# Designing a minibinder against SecD

The surface covered by this binder is a patch of β-strands and adjoining loops, with a mix of aromatic, aliphatic and polar side chains. It belongs to the preprotein translocase subunit SecD from Verrucomicrobiota, and the sequence used may represent just one domain.

Target sequence: MCGCFSKRCKTCQTLYQSRMTRVLATGLLLILVAPFAPAKSKHCTVRVHAQGNENDGSVFATPVTTPISGKNIFIEKIPAISEHDVSAYRPYAASDGSFGALLQLDDHGRLALDTLSVERRGGTLLVFINGRIITEFLVDRRVSDGQIFIASGLTAADIASMQKTWRQIDAKKRK

The starting design is a helical minibinder of 64 residues: DPARRRLERLKRELSPEEFQALIEYHRSHVRFLRDLYKKNGDRQIQRAYIDAVRDLRILEELAA

Here is the predicted structure of the unmutated complex.
């Protein structure tokens, strides 16, 4: 019955899954200087900080330089979203040789991002991964799907930390 | 072309089977970004999609 399926599906599926898994680990994390990476003990941290008001001064906000636009802004010291709000990720290789990822937030994170995207319209959010500023995005629309897109700027070690921390987003749907 | 040199290095470092799986992964990734852009409309997603299509074409050329 299973030409590449019953018994051969186990073999085909094992080879296919193993290669997809190895390619993700090897292809995306090929810079695996893995022998070098301290992934053994590190979970991924995420901090999303909203732009703060200059009038609030440095007591409630921290100065930063944005990684893409190069602007000097203040961000609120308390992050609006953290790694505890992330439920899954999807990694990918970016064209500049770094990595990107899509982060899927859980229900709490989704509601927090939704609220933030309405309340901070016109402001900037900064995304920190493992303590480093990775990207920024302008709040120019409501975000209700709980997704944070990181186009590039992640290292292989960052992706390894995500793999240790969250499950991958499985696009495996029958439709 | 830095993207091409990087992908050529990957071809040398990966086994032929791993390289073919990388191509299949990139095909899935292009499809994922296309679908994501349809939902989201974000310009960063659009740029990522365009770059992914270019990289996939390079990978397919390297496999030919």
């Amino acid at each position: 019955m299973c030409g590449c399926f019953s018994k051969r599906c186990k073999t085909c599926q094992t080879l296919y899954q193993s290669r997809m898994t190895r390619v993700l680990a090897t292809g995306l994390l090929l810079i695996l200087v893995a022998p070098f990476a301290p992934a053994k003990s590190k979970h991924c941290t995420v901090r999303v900080h909203a732009q703060g008001n200059e009038n609030d001064g440095s007591v409630f906000a921290t100065p930063v330089t944005t990684p893409i636009s190069g602007k000097n802004i203040f961000i609120e010291k308390i992050p609006a979203i953290s790694e505890h709000d992330v439920s899954a990720y999807r990694p990918y290789a970016a064209s500049d040789g770094s990595f990107g990822a899509l982060l899927q937030l859980d229900d709490h994170g989704r509601l927090a991002l939704d609220t933030l995207s309405v309340e901070r319209r016109g402001g900037t959010l900064l995304v920190f991964i493992n303590g480093r500023i990775i990207t920024e995005f302008l709040v120019d629309r409501r975000v209700s799907d709980g997704q944070i897109f990181i186009a590039s700027g992640l290292t292989a070690a960052d992706i390894a930390s995500m793999q240790k921390t969250w499950r991958q987003i499985d696009a495996k749907k029958r439709k | 072309d830095p993207a091409r040199r990087r992908l050529e290095r990957l071809k040398r470092e990966l086994s032929p089977e791993e390289f073919q799986a990388l191509i299949e992964y990139h095909r899935s990734h292009v499809r994922f970004l296309r679908d994501l852009y349809k939902k989201n409309g974000d310009r960063q997603i659009q740029r990522a999609y365009i770059d992914a299509v270019r990289d996939l074409r390079i990978l397919e050329e390297l496999a030919a």

All structures and outcomes here are computed, and none has been checked by experiment. Each trial makes one mutation in the binder and compares the result with the incumbent, the best design up to that point.

## Trial 1: D42N

D42N is predicted to be neutral, so the starting design remains the incumbent. The mutation removes a negative charge from a binder loop while preserving the side chain's shape. Neither version can be placed reliably on the target, leaving no contacts to interpret.

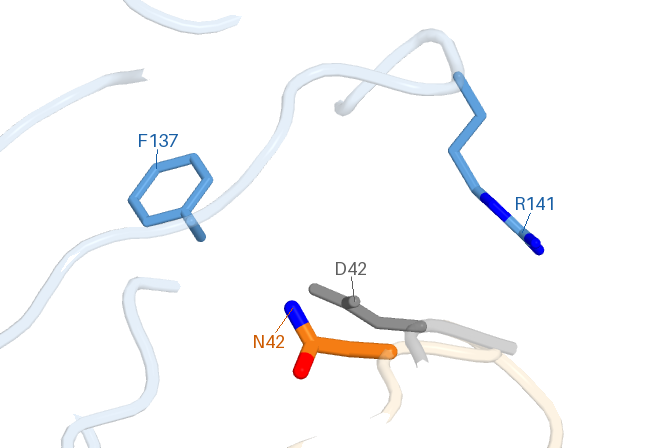
D42N near target F137 and R141, with the old side chain in gray, the new one in orange and target residues in blue. Dashes in these pictures mark polar contacts in a single prediction; some don't hold up in repeat predictions, and the text doesn't count them.

## Trial 2: I45V

With I45V, the modelled interaction gets stronger, and the variant becomes the incumbent. The previously uncertain complex now has a defined arrangement, in which V45 on helix 3 rests against target F149. Valine is one carbon smaller than isoleucine, which may let the helix settle closer to the ring.

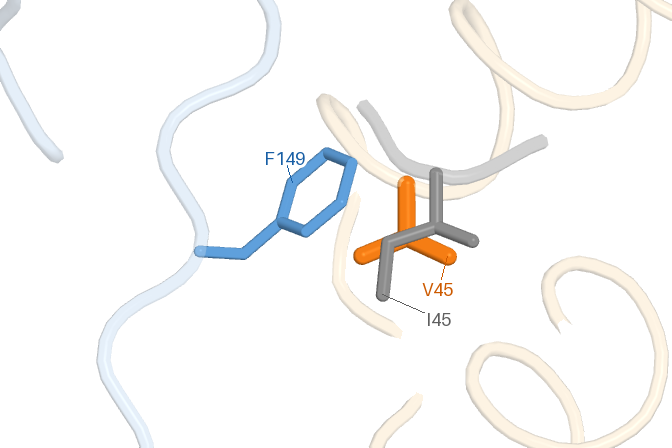
I45V beside target F149.

## Trial 3: L22M

L22M leaves predicted affinity about the same and is not kept. On helix 2, L22 only grazes target L28. The more flexible methionine finds no consistent partner as the binder shifts, so there seems to have been little to lose.

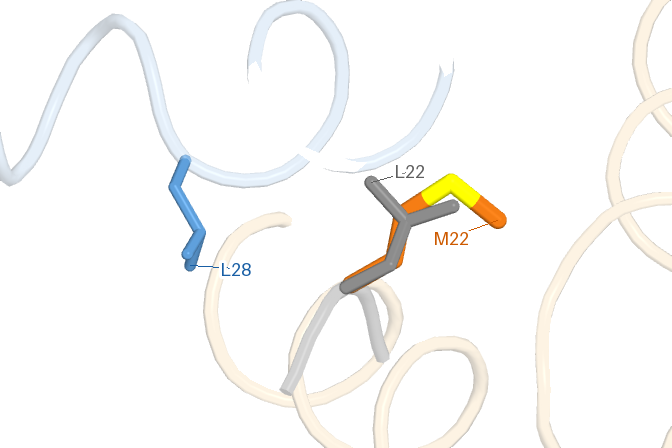
L22M with target L28.

## Trial 4: V45L

The V45L variant is predicted to bind far more weakly, and valine stays. Where V45 met target F149, leucine leaves the binder's placement uncertain. Since isoleucine does the same, the likely constraint is room for only a small side chain.

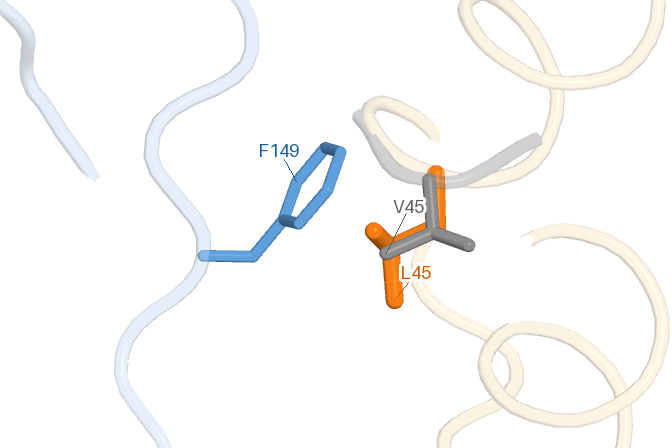
V45L near target F149, with the variant laid onto the earlier design's pose.

## Trial 5: A48P

A48P is expected to hurt badly and is discarded. A48 lies about a turn along helix 3 from V45 and also touches target F149, but with proline no dependable arrangement emerges. Proline lacks a backbone NH and probably distorts the helix where it meets the target.

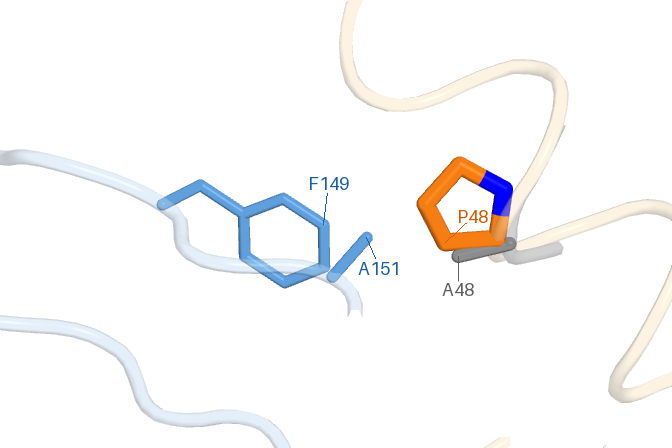
A48P near target F149 and A151, with the variant laid onto the earlier design's pose.

## Trial 6: Y25F

Predicted affinity is lower with Y25F, so tyrosine is retained. Y25, on helix 2, leans against target L28 and hydrogen-bonds to the backbone of target A93. Phenylalanine keeps the ring but lacks the hydroxyl, and the docking becomes uncertain, suggesting that this bond helps position the binder.

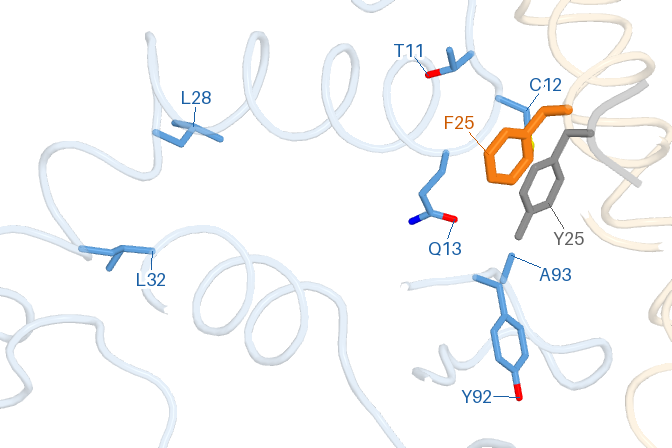
Y25F with target residues including L28, Y92 and A93.

## Trial 7: F32Y

F32Y is predicted to be strongly deleterious and is dropped. F32, on helix 2, lies against target R90 and Y92, whereas the tyrosine variant has no reliable placement. The added hydroxyl may crowd the site or be costly to bury there.

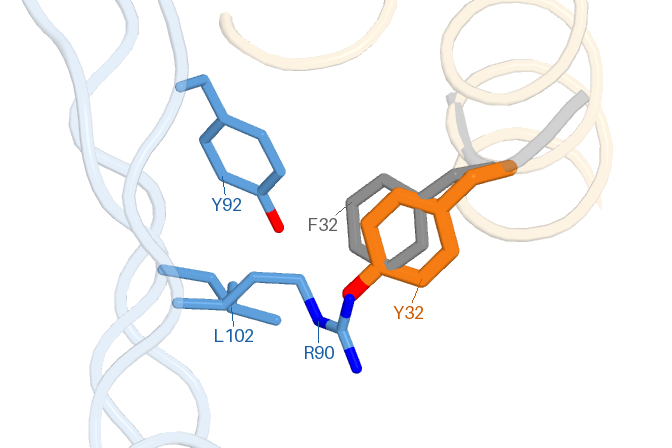
F32Y near target R90, Y92 and L102, with the variant laid onto the earlier design's pose.

## Trial 8: H29N

The modelled interaction gets much stronger with H29N, giving a new incumbent. Histidine on helix 2 touches target Y92. Asparagine keeps that contact and adds a hydrogen bond to target R90, whose guanidinium group is a natural donor for an amide oxygen.

The binder also moves: its S28 hydrogen-bonds to target R90, its L33 meets target Y92, and its R6 reaches target G97. The gain probably reflects this whole rearrangement.

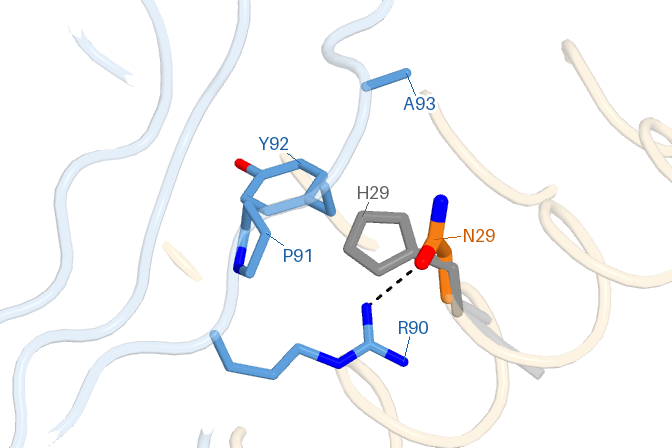
H29N with target R90, P91, Y92 and A93, showing the old binder laid onto the new pose.

## Trial 9: R43P

R43P has little effect on predicted affinity, and the incumbent stands. Although the pose changes, neither residue makes lasting contact with the target. Position 43 is at the beginning of helix 3, where proline is generally easier to accommodate than farther in, as at position 48.

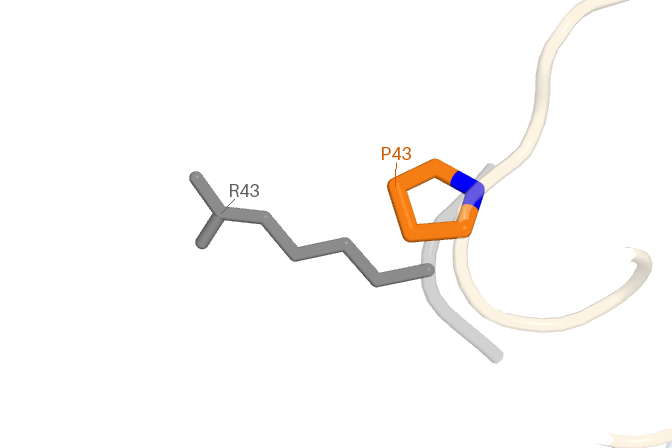
R43P, with no target residue close enough to be drawn.

## Trial 10: Q44L

Q44L is predicted to be neutral and is not adopted. Q44, on helix 3, touches target F149 and hydrogen-bonds to the backbone of target E136. In a shifted pose, leucine keeps the F149 contact and trades the bond for contact with target F137. The polar loss and nonpolar gain may roughly cancel.

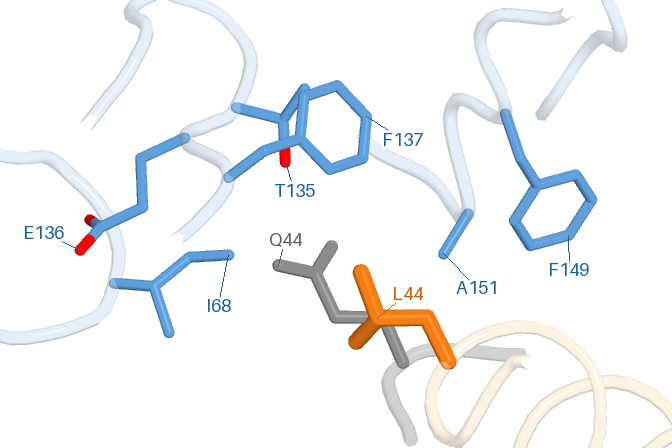
Q44L with target residues including E136, F137 and F149.

## Trial 11: A48I

Predicted affinity falls sharply with A48I, so alanine stays. Isoleucine extends the contact from target F149 to target Y92 and A151, but the binder is displaced. A plausible reading is that the branched side chain disturbs a close fit, so touching more residues brings no advantage.

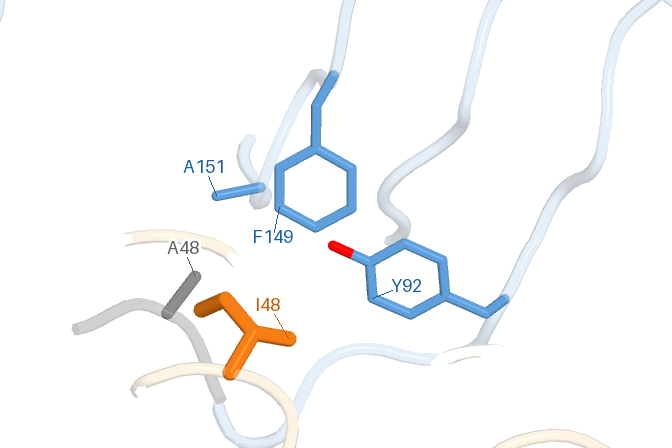
A48I among target Y92, F149 and A151.

## Trial 12: L22F

L22F is expected neither to help nor to hurt, and it is set aside. In the incumbent, L22 has no regular target partner. The larger phenylalanine reaches target L28, but this peripheral contact appears to be worth little.

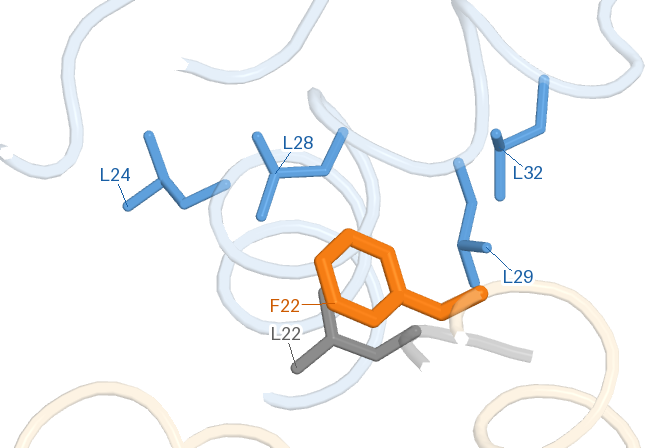
L22F with target L24, L28, L29 and L32.

## Trial 13: E18Y

With E18Y, the modelled interaction is essentially unchanged, as is the incumbent. Glutamate on helix 2 has no stable target contact, while tyrosine meets target L28 as the binder repositions. Again, an aromatic ring at that leucine brings no evident benefit.

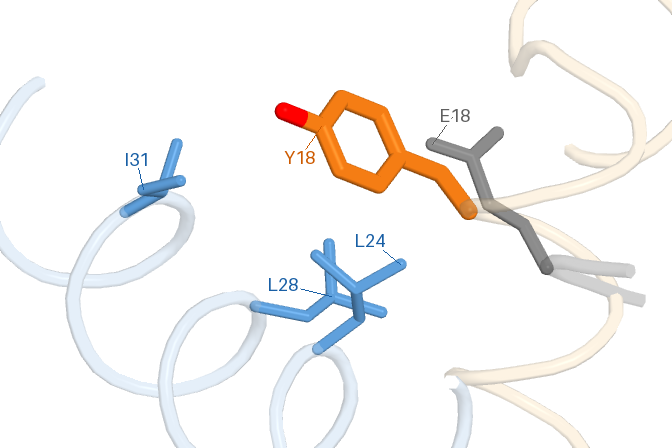
E18Y with target L24, L28 and I31.

## Trial 14: L22A

The L22A variant is predicted to bind about as well as the incumbent and does not replace it. The pose moves, but neither leucine nor alanine engages the target consistently. Tolerance of methionine, phenylalanine and alanine suggests that position 22 contributes little to the interface.

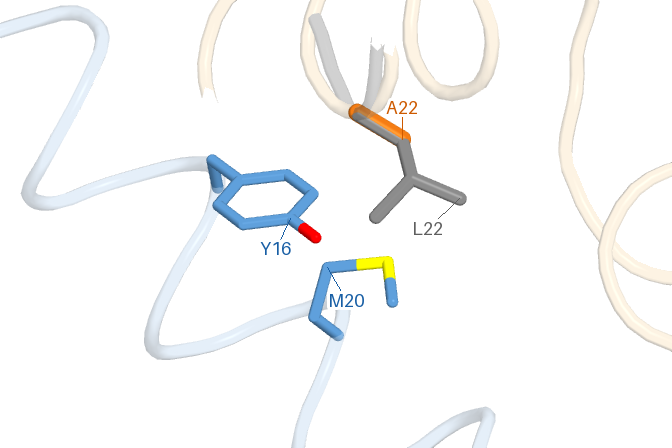
L22A with target Y16 and M20, showing the old binder laid onto the new pose.

## Trial 15: D55M

D55M is predicted to be beneficial and becomes the incumbent. D55, on helix 3, touches and hydrogen-bonds to target S95. Methionine gives up that bond but lies against both S95 and target A94, whose methyl group suits a nonpolar neighbour.

As the pose adjusts, binder D51 takes over hydrogen bonding to S95, and binder R6 gains contact with target D96. The design thus seems to add nonpolar contact while keeping the serine satisfied.

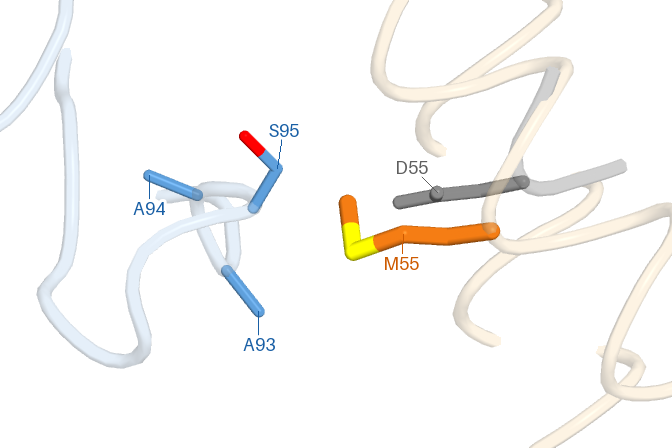
D55M beside target A93, A94 and S95.

## Trial 16: N29H

N29H, which restores the original histidine, is predicted to bind much more weakly and is rejected. Contact with target Y92 survives, but the hydrogen bond to target R90 disappears. The binder shifts, its S28 loses a backbone hydrogen bond to R90, and its R6 leaves target D96 and G97.

Binder Q44 gains a bond to the backbone of target E136, evidently too little to compensate. This mirrors trial 8 and supports the idea that N29 organizes the wider interface.

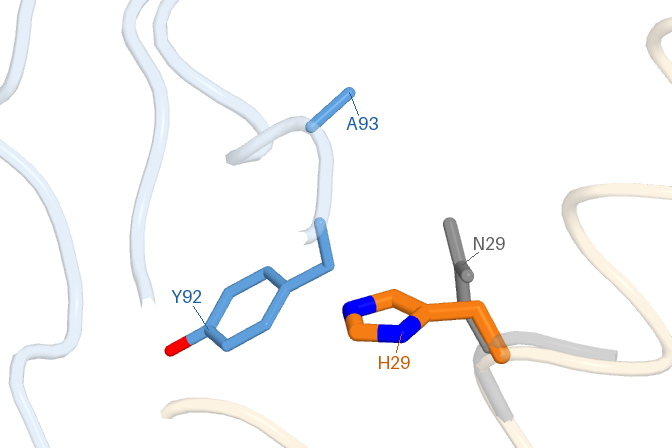
N29H with target Y92 and A93, showing the old binder laid onto the new pose.

## Trial 17: F32Q

The modelled interaction gets far weaker with F32Q, so phenylalanine remains. In the incumbent, F32 sits against target R90 and L102. Glutamine still touches R90 and even hydrogen-bonds to it, but loses L102. In the altered pose, binder Y25 gains a bond to the backbone of target P91, while binder S28 loses its backbone bond to R90. Taken with F32Y, this suggests that the site favors a wholly nonpolar ring.

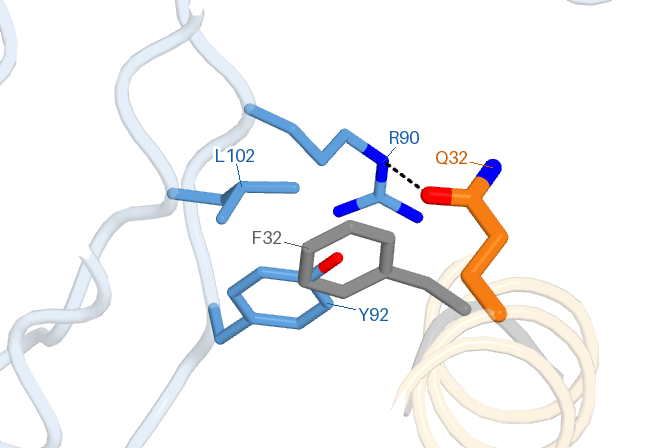
F32Q with target R90, Y92 and L102.

## The final design

The best design is the incumbent from trial 15, carrying I45V, H29N and D55M. It is predicted to bind far more tightly than the start, with a confidently modelled interface.

Final sequence: DPARRRLERLKRELSPEEFQALIEYHRSNVRFLRDLYKKNGDRQVQRAYIDAVRMLRILEELAA

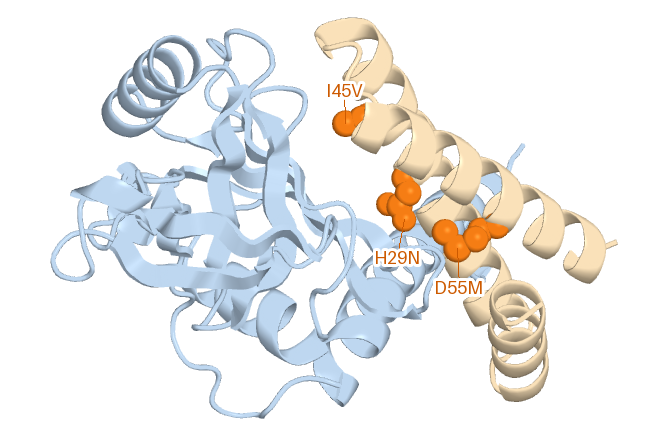
The whole final complex, with the target in pale blue, the binder in pale orange and side chains that differ from the start as orange spheres.

## What this target wants from a binder

Around target F149, the predictions favor small nonpolar side chains: valine at binder position 45 and alanine at 48. Binder L33 and L36 extend this patch toward target Y92 and L102, respectively, though neither was varied.

At target R90, they favor a compact hydrogen-bonding partner, N29, supported by binder S28, with the nonpolar ring of F32 spanning target R90 and L102. Binder Y25 is best left with its hydroxyl for the backbone of target A93. At target A94 and S95, methionine is preferred to aspartate at binder position 55, while binder D51 and R6 supply hydrogen bonds to the serine and its backbone.

The predictions argue against larger residues at 45, proline or isoleucine at 48, histidine at 29, phenylalanine at 25, and polar groups at 32. The mutations tried at binder positions 18, 22, 42, 43 and 44 make little computed difference, and adding contacts is not enough in itself to raise predicted affinity.